Mutational analysis of a minibinder against human protocadherin-15

The target was a cadherin domain of human protocadherin-15, a component of the tip links of inner-ear hair cells. Its binding site consisted mainly of β-strands and adjoining loops.

Target sequence: SKRIYKGMVAPDAVKGTPITTVYAEDADPPGLPASRVRYRVDDVQFPYPASIFEVEEDSGRVITRVNLNEEPTTIFKLVVVAFDDGEPVMSSSATVKILVLHPGEIPRF

Starting 69-residue minibinder: RRLVLRQLFDLEVDEERLEEIMEVLRRRDPAYYRVSVVRDGDRYRIRVIAKDPDDDELIIFLAAIQQLQ

Predicted structure:
Amino acid sequence: SKRIYKGMVAPDAVKGTPITTVYAEDADPPGLPASRVRYRVDDVQFPYPASIFEVEEDSGRVITRVNLNEEPTTIFKLVVVAFDDGEPVMSSSATVKILVLHPGEIPRF
Amino acid sequence: RRLVLRQLFDLEVDEERLEEIMEVLRRRDPAYYRVSVVRDGDRYRIRVIAKDPDDDELIIFLAAIQQLQ
């Protein structure tokens, strides 16, 4: 099943600003060699967010592809796919809901 | 074999900020979070894996700290 994760970014964020990190772990633990896990953005379900954000292939860090200061959209849904190099290849995805908020809008706790 | 995606917060903070984060985590059921802390001088590297996707308060709090860095 898909999970929805949340990230925040300032509306004046520049290209390369980190949002959050997606981390994939093996739900079926040891006895098998660790596979290399890599990440990519899926651009089929939500193509526009894929043009604004990217994910670093090895680290899972979600970052901006462009400066946000001219972007009118305040909510993005970005689909991130984790995949391994097994045979067969195993993959899983999650949606990251990214909110564009001024720093003063962050709730206090 | 199945991959499970989680949200990871990997932060470098001073002691005051670390204590603030640990206080927020203390109020929560530890089964729903994994945390590790490594000290480097007067700085700390804290990694939090959030296991409860509905805990918006924690996620927003950690995301806000990350943006300040």

All structures and effects described here were obtained by computation, and none was measured experimentally. In the starting model, the binder's first strand paired with the target backbone from Thr21 to Ala27, while its second helix lay against target Lys6, Met8, Pro107 and Phe109. Mutations were made only in the binder, and each mutant was compared with the reference, the best design up to that point.

Arg6→His, Leu8→Gln, Ile65→Val and Leu68→Gln together rendered the binder neither more nor less potent in predicted binding. In the strand, His6 replaced a salt bridge to target Glu25 with a hydrogen bond, and Gln8 lost contact with target Tyr23, but both preserved the backbone pairing. The two helix positions had no persistent target contact before or after. The starting design remained the reference.

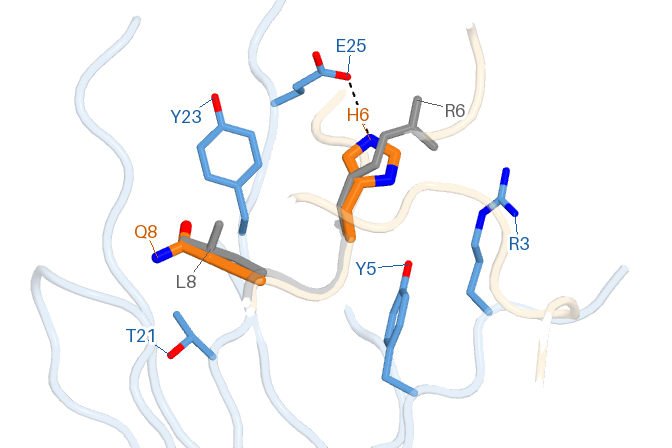
Arg6→His and Leu8→Gln near target Thr21, Tyr23 and Glu25, with old side chains in gray, new ones in orange and target residues in blue. Only one of the repeated predictions is pictured each time, with dashes for its possible hydrogen bonds; the discussion ignores those that don't recur across predictions.

With Leu5→Ile, Arg6→Pro, Ile60→Thr and Ala64→Tyr in place, predicted binding was weaker than for the reference. The mutant could not be placed reliably on the target. Proline lacks the amide hydrogen used in strand pairing and may have disrupted the link to target Tyr23, although no mutation could be singled out.

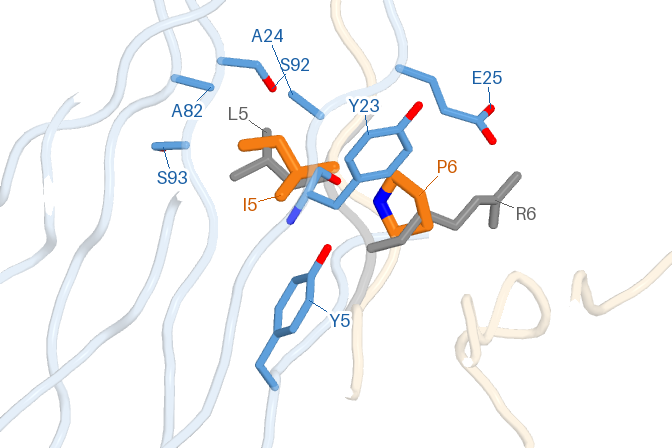
Leu5→Ile and Arg6→Pro with target Tyr5, Tyr23, Glu25 and Ala82.

With Leu3→Ile and Gln67→Tyr, predicted binding rose sharply. In the strand, Ile3 retained contact with target Ala82 and Phe83 and also lay against Asp84, Met90, Ser91 and Ser92. In the helix, Gln67 had hydrogen-bonded to the backbone of target Met8, whereas Tyr67 covered target Met8, Val9, Ala10 and Leu101 and bonded to the Leu101 backbone. An aromatic ring plausibly suited this nonpolar patch, but the two contributions were not separated. This mutant became the reference.

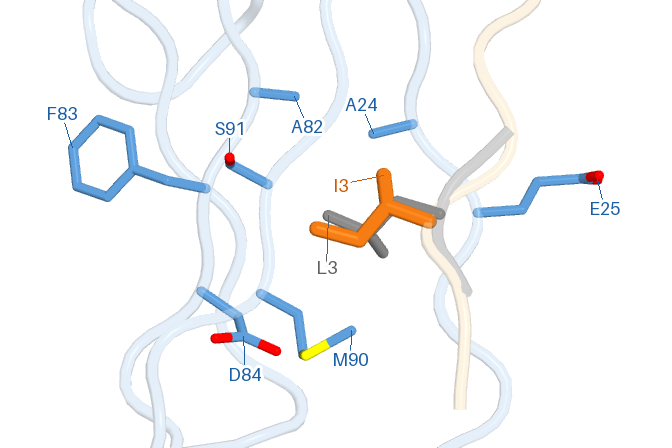
Leu3→Ile beside target Ala82, Phe83, Asp84, Met90 and Ser91.

Following Arg1→Gly, Val4→Thr, Arg6→Tyr and Ile59→Gln, the modelled complex showed improved binding. Gly1 gave up a salt bridge to target Asp84, and Thr4 preserved the strand pairing. Tyr6 lost the salt bridge to target Glu25 but rested against both that residue and target Arg3. In the helix, Gln59 replaced simple contact with target Lys6 by hydrogen bonds to its side chain and to the target backbone at Ile4 and Lys6. These bonds, or the removal of positive charge near target Arg3, may have helped. All four mutations were carried forward.

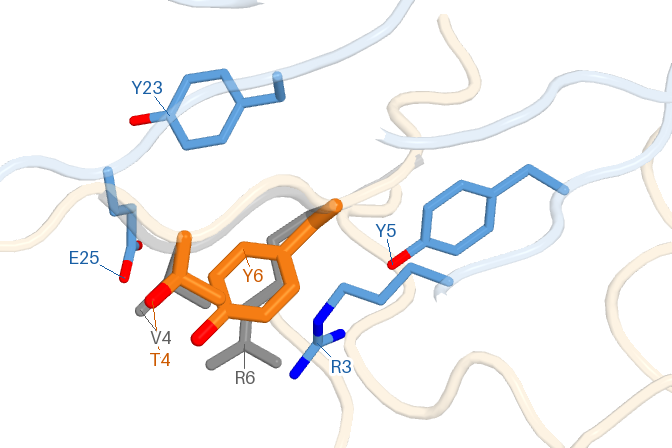
Arg6→Tyr and Val4→Thr near target Arg3, Tyr5, Tyr23 and Glu25.

Gln59→Arg and Ala63→Lys, both in the second helix, were predicted to render the binder far less potent. Arg59 kept none of the glutamine's hydrogen bonds, and Lys63 lost the alanine's contact with target Met8. Two long cations near target Lys6 may have been repelled, and neither was retained.

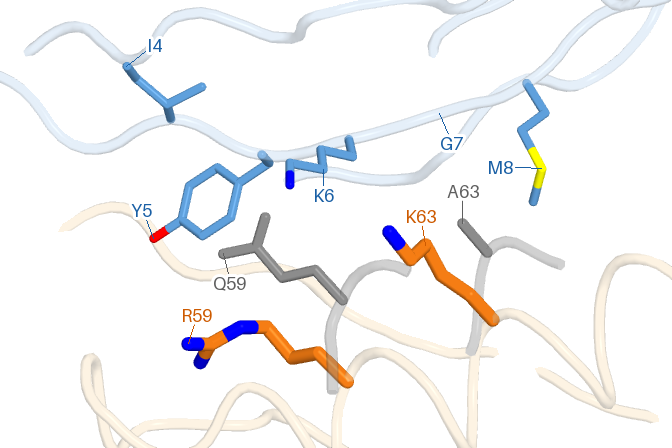
Gln59→Arg and Ala63→Lys opposite target Ile4 to Met8.

With Tyr6→Phe, Gln59→Leu, Ala63→Met and Ala64→Ile in place, computed binding was much weaker than for the reference. Phe6 lost contact with target Arg3, and Leu59, lacking a polar side chain, disengaged from the target. Ile64 kept its neighbours, and Met63 additionally reached target Lys6, Gly7 and Phe109. Lost hydrogen bonds and crowding beneath the helix were both plausible causes.

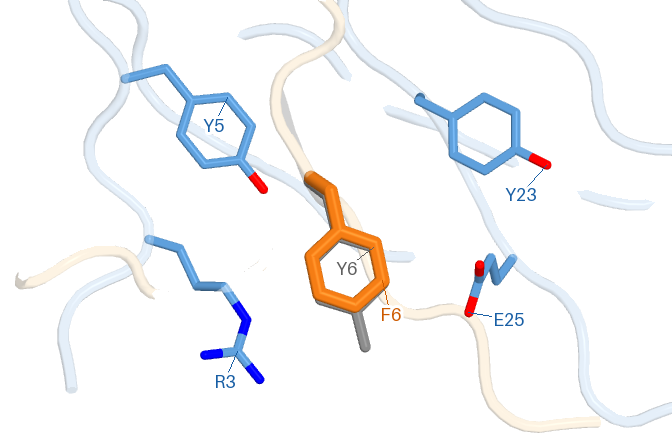
Tyr6→Phe beside target Arg3, Tyr5, Tyr23 and Glu25.

With Arg2→Asn, predicted binding stayed about where it was, and the reference was kept. This N-terminal loop residue bonded to target Ala27 through its backbone, which either amino acid could supply.

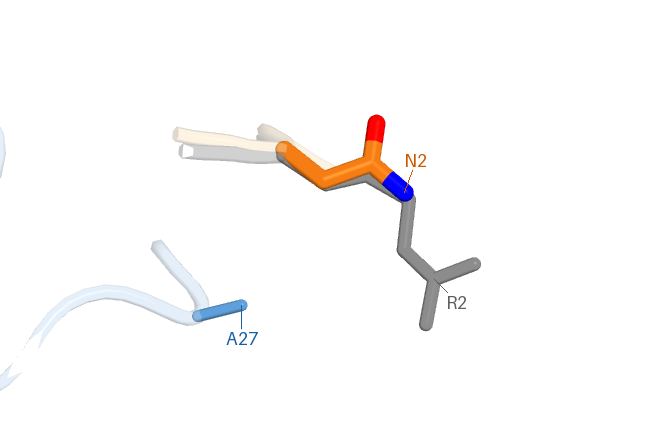
Arg2→Asn next to target Ala27.

Following Pro53→Asp, the complex showed essentially unchanged predicted binding. This loop position stayed against target Arg3 but left target Tyr5, and binder Lys51 lost its salt bridge to target Glu25. A new backbone hydrogen bond from binder Tyr6 to target Tyr5 may have partly compensated. Proline was retained.

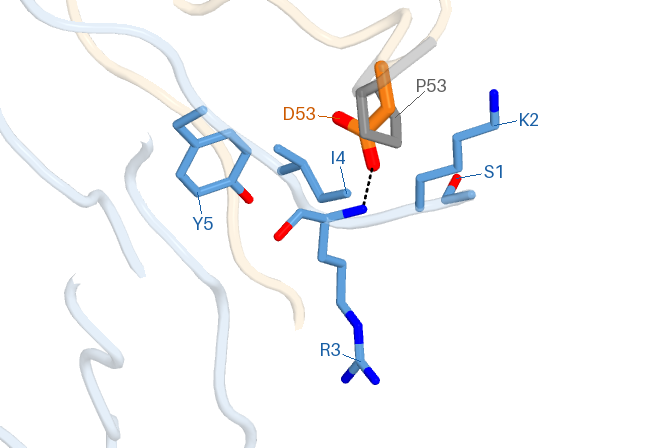
Pro53→Asp near target Ser1 to Tyr5.

Ile60→Leu rendered the binder more potent in the prediction. The helix residue itself kept contact with target Lys6 and relinquished target Phe109, which was now met by binder Ile65 and Leu68. Binder Leu8 also gained contact with target Tyr23. Leucine favors helices more than β-branched isoleucine does, and the benefit may have come indirectly from a better-seated helix. This mutant became the reference.

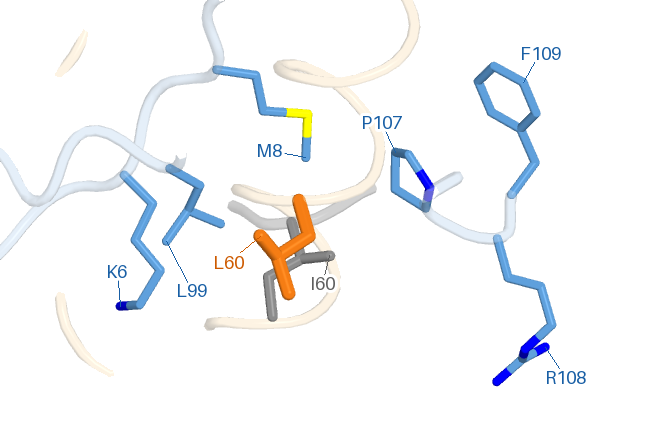
Ile60→Leu with target Lys6, Met8, Pro107 and Phe109.

With Leu8→Arg and Asp56→Glu in place, modelled binding was about the same as for the reference. Arg8 preserved the strand pairing and the contacts with target Thr21 and Tyr23, presumably using its aliphatic stem. In the helix, Glu56 still touched target Lys6 but lacked the aspartate's salt bridge. Neither mutation was kept.

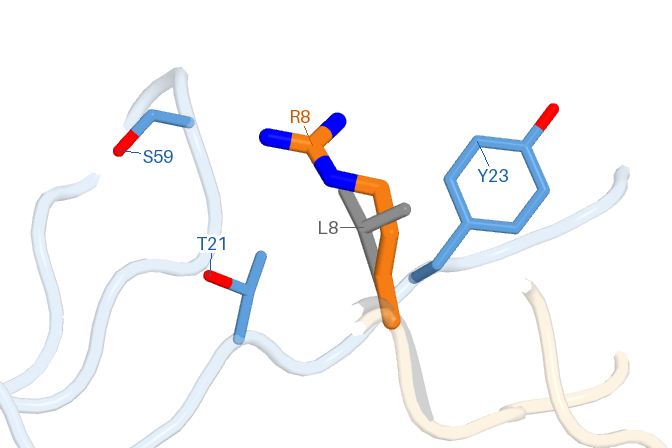
Leu8→Arg near target Thr21, Tyr23 and Ser59.

With Leu5→Ala, computed binding held roughly steady. Truncating this strand residue removed its contacts with target Val22, Ala24, Ala82, Ser93 and Ala94, leaving its backbone hydrogen bond to target Tyr5. The contacts did not explain this tolerance, and leucine stayed in the reference.

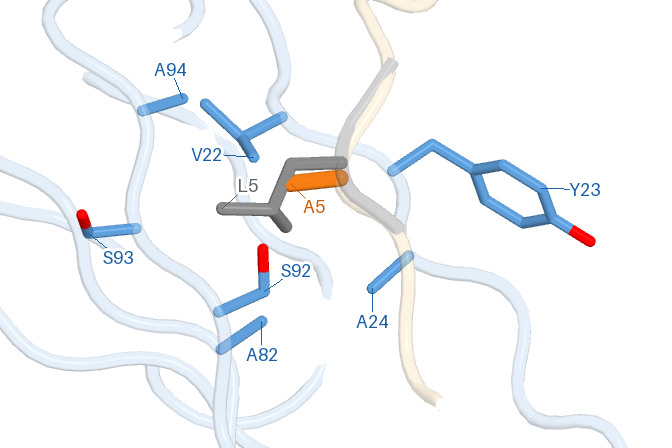
Leu5→Ala facing target Val22, Ala24, Ala82, Ser93 and Ala94.

Following Leu8→Arg and Pro53→Asp in combination, the modelled complex showed little change in binding. Arg8 again kept the leucine's partners and added a backbone hydrogen bond to target Thr20, while Asp53 again left target Tyr5. Both positions appeared to tolerate these charges, and the reference stood.

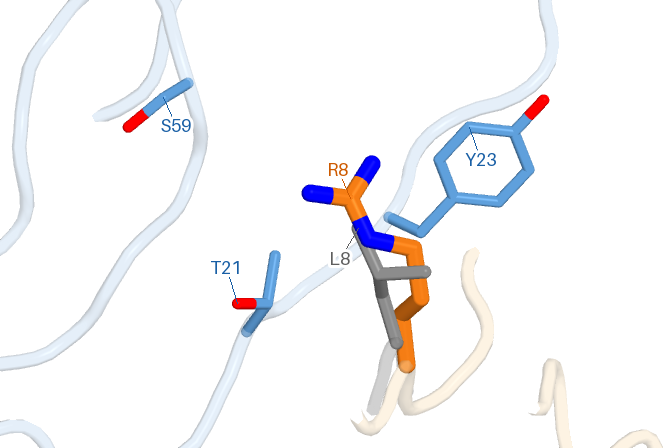
Leu8→Arg alongside target Thr21, Tyr23 and Ser59.

Phe9→Tyr, Arg34→Gly, Ala64→Leu and Gln66→Ile were predicted to make the binder much less potent. Positions 9 and 66 remained peripheral. In the second strand, Gly34 abolished a salt bridge to target Glu25. In the helix, Leu64 kept target Met8 but lost Pro107 and Phe109, and binder Ile65 and Leu68 also parted from target Phe109. Either disruption could have contributed.

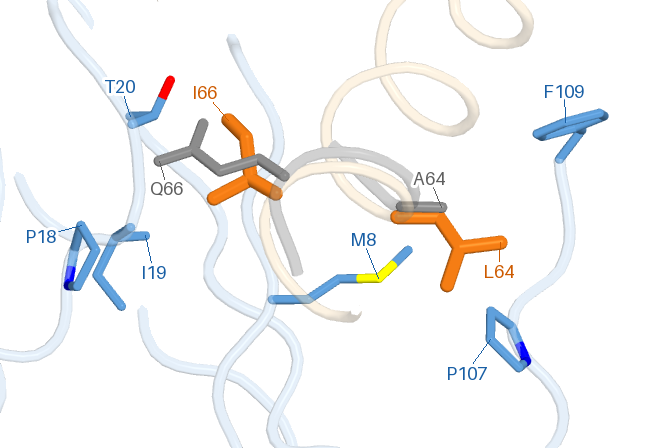
Ala64→Leu and Gln66→Ile with target Met8, Ile19, Thr20, Pro107 and Phe109.

With Ala64→Gln alone in place, predicted binding was weaker than for the reference. Like leucine, glutamine touched target Met8 but lost Pro107 and Phe109, and binder Phe61 also separated from target Phe109. The larger side chain thus reached less of the target, suggesting that alanine's small methyl group let this target loop approach the helix.

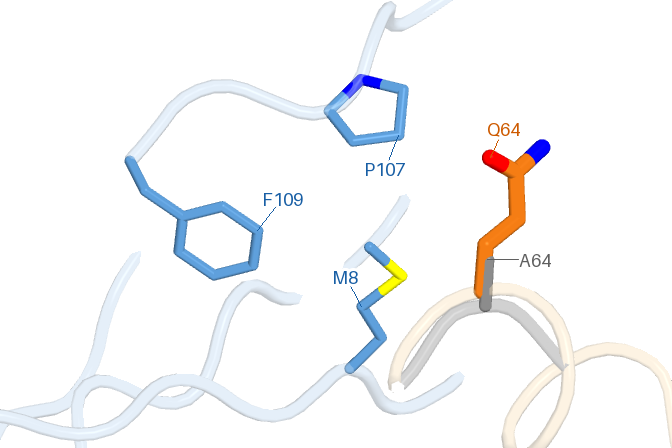
Ala64→Gln beside target Met8, Pro107 and Phe109.

With Asp14→Ser, expected binding stayed about level. Neither residue at this loop position engaged the target persistently, and the mutation was not adopted.

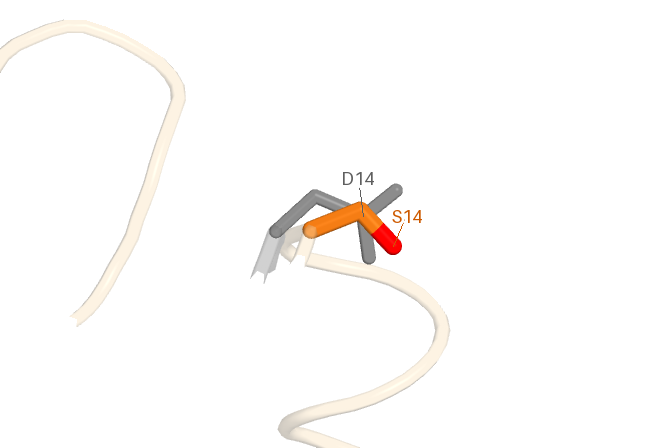
Asp14→Ser, with no target residue near enough to be drawn.

Following Tyr6→Phe, Gln7→Glu, Asp56→Tyr and Phe61→Trp, the complex showed severely impaired predicted binding. Phe6, Glu7 and Trp61 retained their predecessors' partners. Tyr56, however, lost the salt bridge to target Lys6, and binder Pro53 and Gln59 came away from target Tyr5. Since that bridge had been lost without evident cost in the Glu56 mutant, added bulk or the new charge at position 7 may have mattered more.

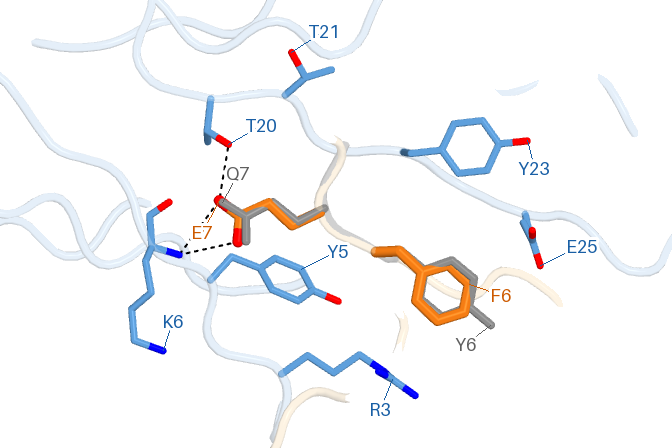
Tyr6→Phe and Gln7→Glu near target Arg3, Tyr5, Lys6, Thr20 and Glu25.

Gln7→Arg alone rendered the binder far less potent in predicted binding. Arg7 still lay against target Tyr5 and hydrogen-bonded to target Thr20 and the Lys6 backbone, while binder Leu8 lost target Tyr23, as it had in some neutral mutants. The contacts therefore did not account for the decline. Taken with the Glu7 mutant, the result suggested that this site between two target strands accommodated charge poorly.

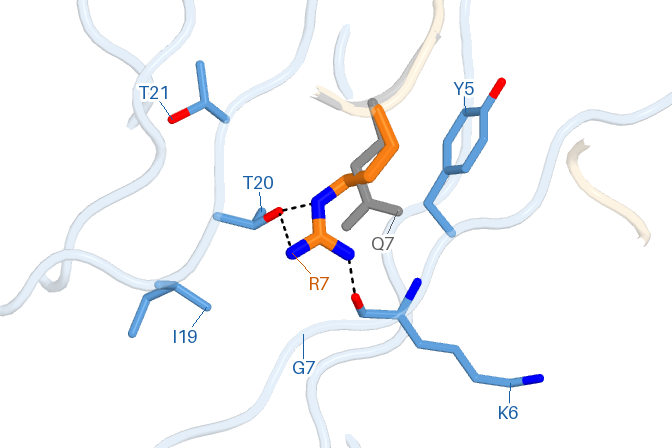
Gln7→Arg among target Tyr5, Lys6, Gly7, Ile19 and Thr20.

With Pro53→Asp and Ala64→Gln in place, computed binding was weaker than for the reference. Asp53 only grazed the target's N-terminal residues, and Gln64 again lost target Pro107 and Phe109. Because Pro53→Asp had been neutral earlier and Ala64→Gln unfavorable alone, the glutamine was the likelier cause.

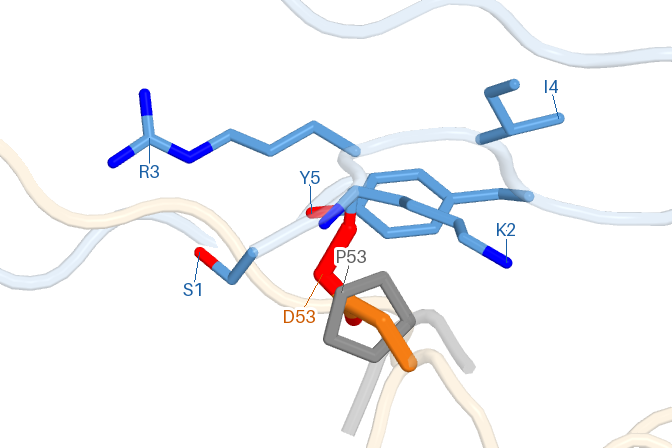
Pro53→Asp opposite target Ser1 to Tyr5.

The best design overall carried Arg1→Gly, Leu3→Ile, Val4→Thr, Arg6→Tyr, Ile59→Gln, Ile60→Leu and Gln67→Tyr. It had a confidently modelled interface and was predicted to bind far better than the starting design.

Final sequence: GRITLYQLFDLEVDEERLEEIMEVLRRRDPAYYRVSVVRDGDRYRIRVIAKDPDDDELQLFLAAIQYLQ

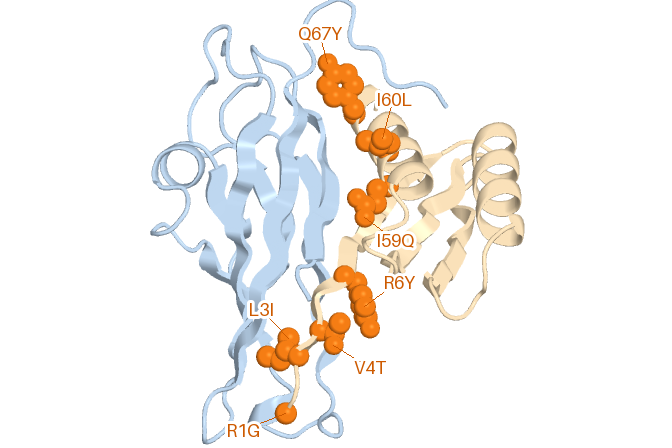
The final complex, with the target in pale blue, the binder in pale orange and side chains that differ from the start as orange spheres.

Taken together, the predictions favored a binder that paired one strand with the target backbone from Thr21 to Ala27 and seated a helix closely against target Lys6, Met8 and Phe109. Along the strand they favored a branched hydrophobe at position 3 near target Ala82 and Phe83, tyrosine at 6 against target Arg3 and Glu25, and neutral glutamine at 7. Along the helix they favored a hydrogen-bonding amide at 59, leucine at 60, alanines at 63 and 64, and tyrosine at 67 on the nonpolar patch around target Val9 and Leu101. Single mutations supported the preferences at binder positions 7, 60 and 64, whereas the others rested on combinations.

Binder positions 2, 5, 8, 14 and 53 each accepted a substitution with little predicted effect, even where many contacts were lost. The predictions argued against a charged residue at 7 and a larger side chain at 64 and, less directly, against proline in the pairing strand, loss of the amide at 59, and bulky or cationic residues on the helix face next to target Lys6.